The target is a ketosteroid isomerase homolog from Parapedobacter, possibly a single domain of it: MKTFYSLITLVGLVACNPQGQEGASTIERTVEAFRQALVDADTAALERLTAASLSYGHSSGIVESKEEFIRTLATGASNFLSIRLSDQQITTSGDVAIVRHQLEAETADAGKDPATIRLQVMTVWQRADGQWKLLARQAVR

Starting nanobody (both chains numbered sequentially): EVQLVESGGGVVQPGGSLRLSCVASRIILSNGLMAWYRQTPGNQRDWLATINSRGSTAYADSVKGRFTVSRDNAKNTVYLQMNSLRPEDTALYYCRDVSDNYWGQGTLVTVSS

All structures and binding effects here are computed predictions, not experimental measurements.

The first step is V98->I/S99->D, in the binder's CDR3. V98 rests against target P114, and S99 only grazes target T116. The pair is predicted to be very harmful, and the starting sequence remains the working design. No reliable pose emerges. The longer isoleucine may crowd the proline, or the new charge may be poorly accommodated.

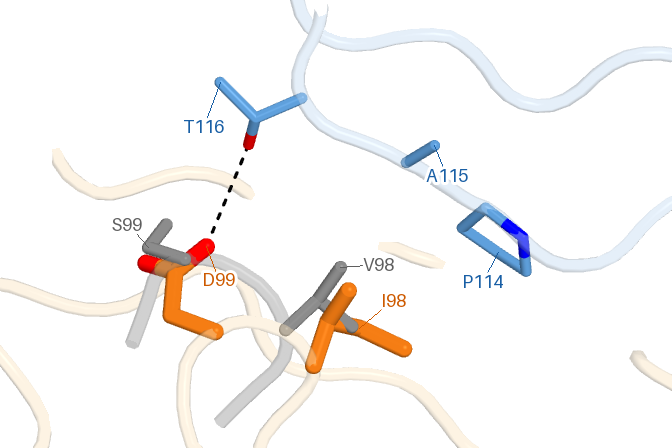
V98->I/S99->D near target P114, A115 and T116, with old side chains in gray, new ones in orange and target residues in blue. The close-ups each come from a single predicted structure, whose polar contacts are dashed; some don't hold up in repeat predictions, and the text doesn't count them.

Next comes L33->I/T57->K. L33, in CDR1, lies against target E106, while T57, in CDR2, just brushes target L81. The prediction is that these swaps are very harmful, so neither is kept. The binder has no dependable placement. Isoleucine branches closer to the backbone than leucine and may fit badly, though the lysine could equally be responsible.

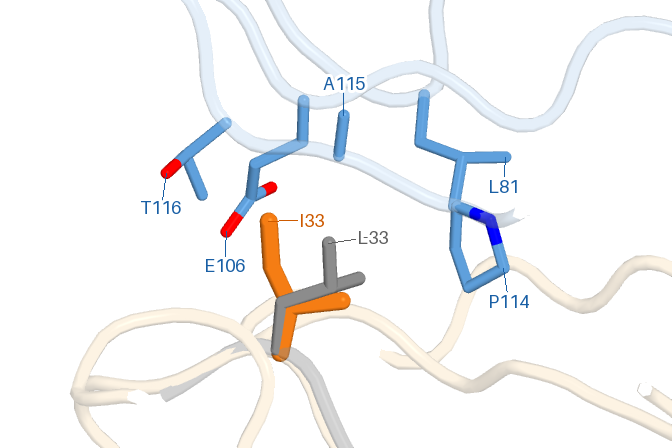
L33->I near target L81, E106 and P114.

L33->F/S56->R again replaces the leucine on target E106, along with a CDR2 serine that touches target L81. This step is predicted to be very helpful and becomes the working design. F33 spreads over target L81, E106, P114 and A115. R56 keeps the L81 contact, packs against target V39, hydrogen-bonds to its backbone and forms a salt bridge with target D40. The ring probably covers a largely nonpolar patch more fully, while the arginine reaches the neighboring helix. Either or both could account for the gain.

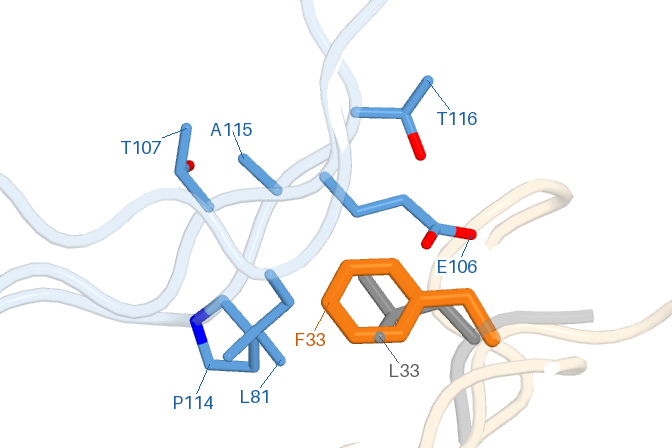
L33->F near target L81, E106, P114 and A115.

In A35->I/V98->D, the CDR1 alanine hardly reaches target P114, and the valine now sits on target P114 and A115. The combination is predicted to be very harmful and is dropped. It yields no convincing complex. Burying a carboxylate against proline and alanine is likely to be costly, and position 35 may lack room for isoleucine.

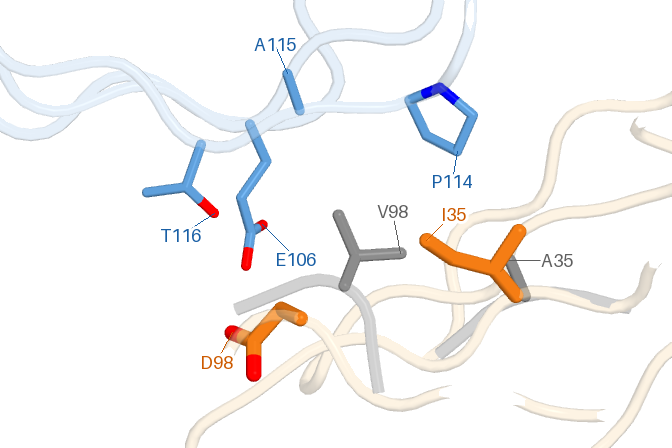
A35->I/V98->D near target P114 and A115.

F33->K/V98->A changes both the ring spanning target L81, E106, P114 and A115 and the valine that shares the latter two. Predicted to be very harmful, it leaves the working design unchanged. The pose becomes uncertain. Lysine could in principle pair with E106, but both swaps remove nonpolar surface that probably helps seat the binder.

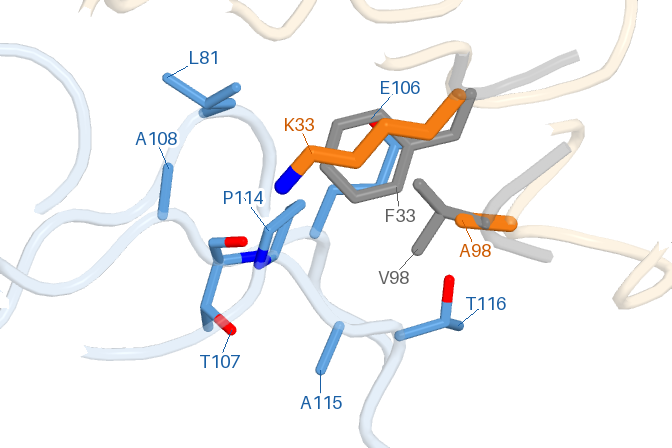
F33->K/V98->A near target L81, E106, P114 and A115.

The step L29->I/T50->V involves a CDR1 leucine with no persistent target contact and a CDR2 threonine lying on target P114. It is predicted to be helpful, and both swaps are carried forward. I29 also makes no lasting contact, V50 stays on P114, and binder framework residue W47 gains a hydrogen bond to the backbone of target K112. Trading a hydroxyl for a methyl may suit the proline ring, although an indirect effect of I29 cannot be excluded.

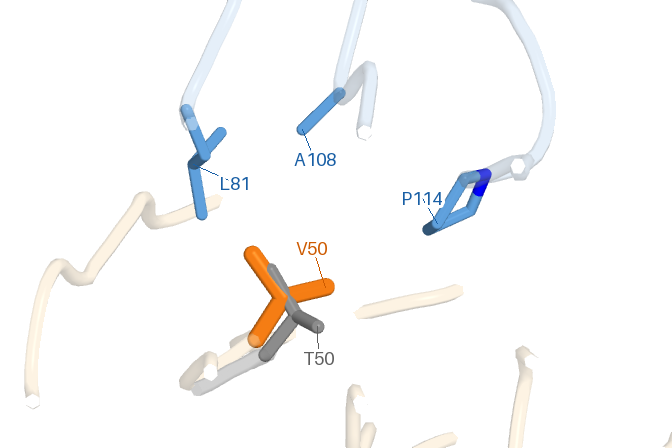
T50->V near target L81, A108 and P114.

F33->Q/R96->V replaces the ring on the target's L81 and P114 patch, plus a CDR3 arginine that hydrogen-bonds to the backbone of target P114. These swaps are predicted to be very harmful and are discarded. No trustworthy pose remains. Glutamine lacks the ring's broad face and valine's side chain cannot donate a hydrogen bond, so either loss might explain it.

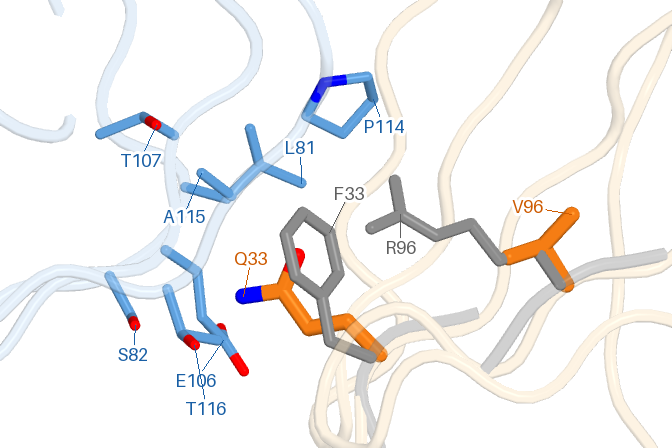
F33->Q/R96->V near target L81, E106 and P114.

N52->D/R96->P alters the same arginine and a CDR2 asparagine that hydrogen-bonds to target E106 and the backbone of target L81. The working design stands, as the pair is predicted to be very harmful. The binder finds no clear position. Aspartate loses the amide donor and would put a negative charge beside E106, while proline may distort the base of CDR3.

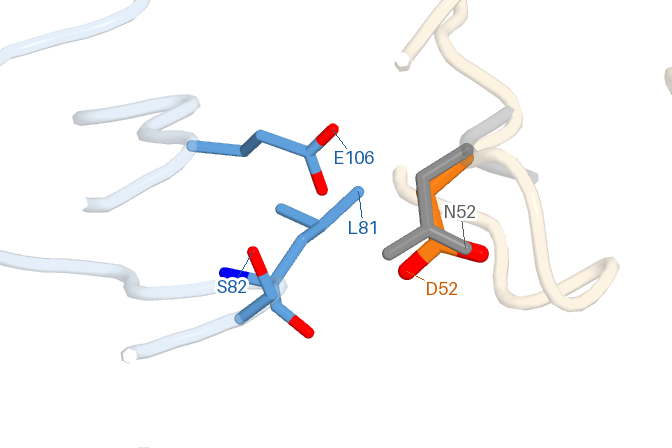
N52->D near target L81, S82 and E106.

With N52->H/R56->V, both swaps fall in CDR2. N52 bonds to target L81 and E106, and R56 engages target V39, D40 and L81. This too is predicted to be very harmful and is set aside. The binder adopts a different pose, with H52 skimming target K112 and V56 against target P114. The original polar contacts probably help fix its orientation.

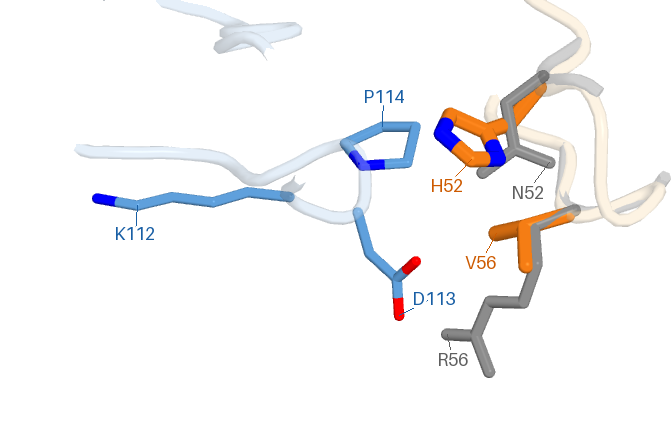
N52->H/R56->V near target K112, D113 and P114.

F33->I/T57->K replaces the ring over target L81, E106, P114 and A115 and the threonine at the edge of L81. The predicted effect is very harmful, and the swaps are not kept. As when I33 and K57 appeared together earlier, there is no credible pose. Isoleucine probably cannot cover the patch as the ring does, but its effect remains entangled with the lysine's.

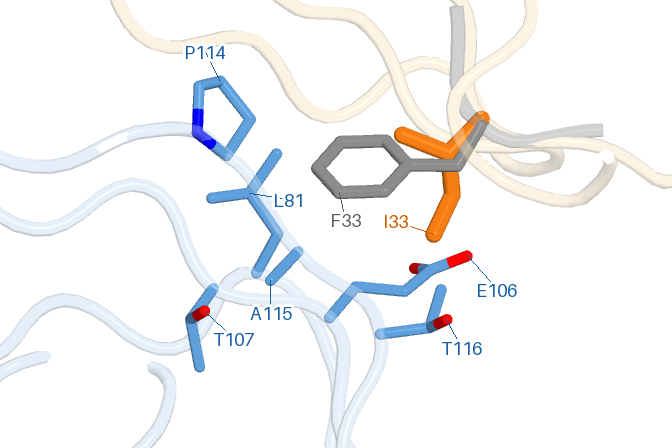
F33->I near target L81, E106, P114 and A115.

F33->W/R56->L changes that ring again, together with the arginine paired with target D40. It is predicted to be very harmful, so the working design holds. Placement is again unreliable. Tryptophan may be too large for the site, and leucine can supply neither the salt bridge nor the hydrogen bond to target V39.

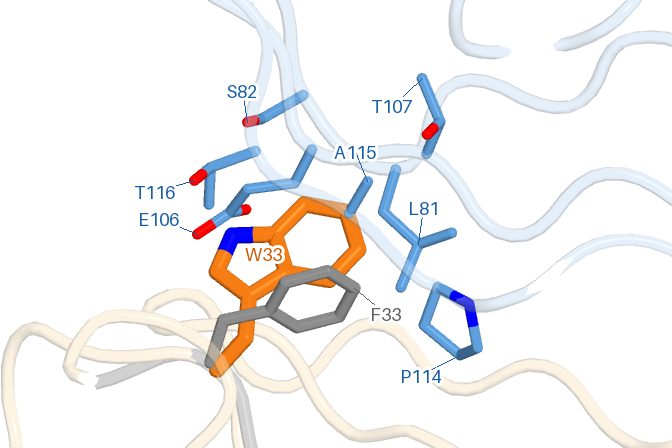
F33->W near target L81, E106, P114 and A115.

V50->T/G55->D reverts the valine on target P114 and replaces a CDR2 glycine with no regular target contact. The pair is predicted to be harmless but brings no clear gain, and is not adopted. T50 still rests on P114, D55 makes no stable contact, and binder W47 loses its bond to target K112. Position 50 seems to accept either small branched residue, which cautions against crediting valine alone for the earlier gain.

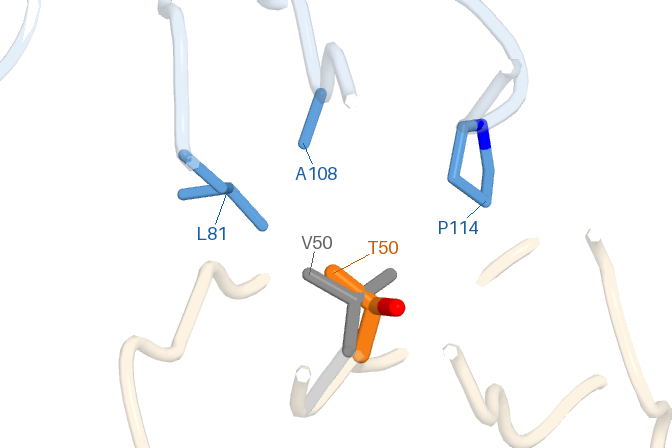
V50->T near target L81, A108 and P114.

In R56->Y/T57->V, the arginine contacts target V39, D40 and L81, and the threonine only skirts L81. This step is predicted to be harmful, though less severely than the earlier losses, and is dropped. Y56 still packs on L81 and V57 grazes it, but the salt bridge and backbone hydrogen bond are gone. Since position 57's contact hardly changes, losing the arginine is the likelier cause.

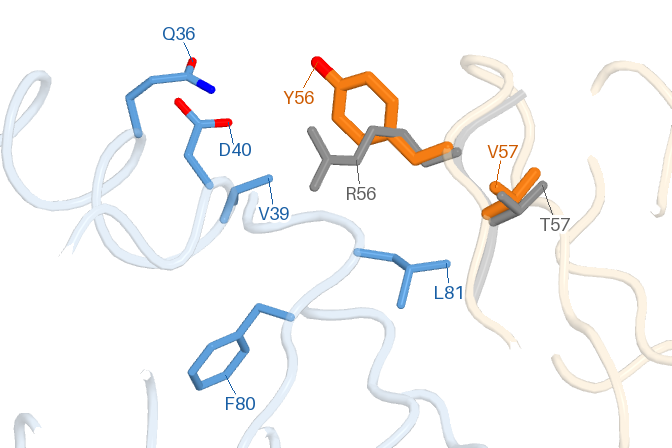
R56->Y/T57->V near target V39, D40 and L81.

G32->A/S99->R replaces a CDR1 glycine with no sustained target contact and the serine that lightly touches target T116. The swaps are predicted to be helpful and enter the working design. R99 packs against T116, and binder F33 now reaches it too. A32 makes no steady contact but may stiffen the loop. The extra packing plausibly outweighs both R99's closeness to the positively charged target R118 and the loss of the bond from binder W47 to target K112.

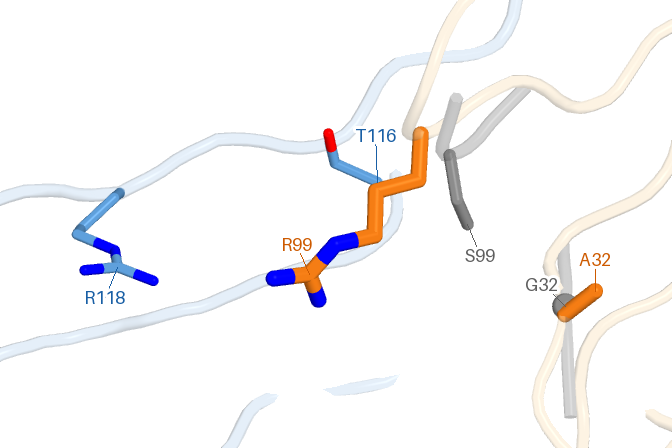
G32->A/S99->R near target T116 and R118.

N52->F/V98->N replaces the asparagine bonded to target L81 and E106 and the valine on target P114 and A115. The result is predicted to be very harmful, and neither swap is retained. No well-defined complex forms. Each swap appears to mismatch its site, putting a bulky ring where hydrogen bonds were and a polar amide on a nonpolar surface.

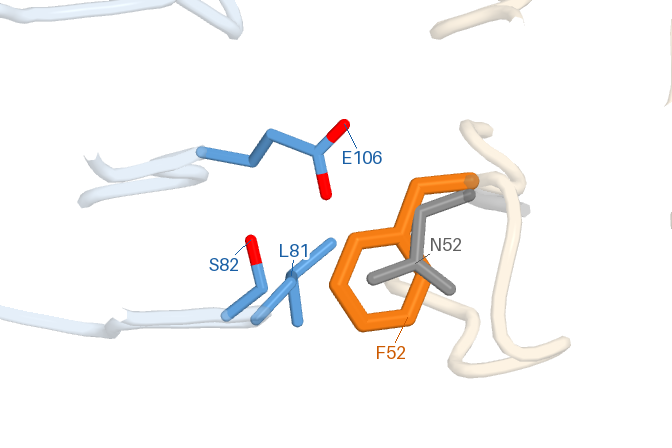
N52->F near target L81, S82 and E106.

The best design overall carries L29->I/G32->A/L33->F/T50->V/S56->R/S99->R. It has a confidently modelled interface and is predicted to bind far better than the start: EVQLVESGGGVVQPGGSLRLSCVASRIIISNAFMAWYRQTPGNQRDWLAVINSRGRTAYADSVKGRFTVSRDNAKNTVYLQMNSLRPEDTALYYCRDVRDNYWGQGTLVTVSS

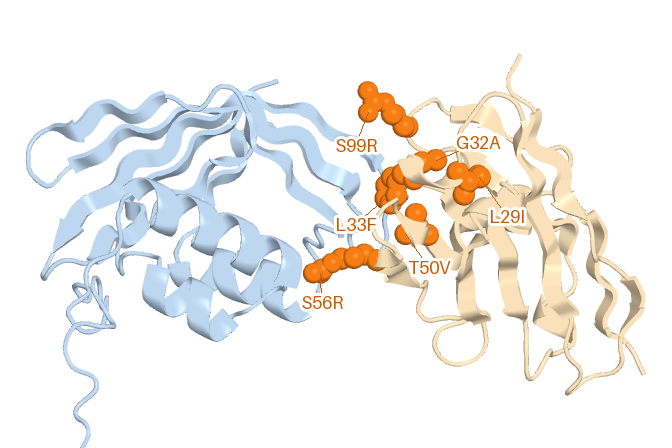
The whole final complex, with the target in pale blue, the binder in pale orange and side chains that differ from the start as orange spheres.

The predictions favor a binder that covers the target's L81, P114 and A115 with nonpolar side chains of the right size. Phenylalanine at binder position 33 spans this patch, supported by valine at 98 and valine or threonine at 50. Binder W47 packs on target A108 and P114, A58 on L81, and Y37 hydrogen-bonds to D113, though these three were never varied.

Around the patch, the predictions favor asparagine at binder position 52 for target E106 and the L81 backbone, and arginine at 56 for target D40 and the V39 backbone. Arginine at 99 adds packing on target T116 despite the nearby R118. They disfavor designs that replace F33, N52, R56, R96 or V98 in the ways tried, or that carry I35 or K57. Every swap came with a partner, so these preferences for individual positions remain inferences.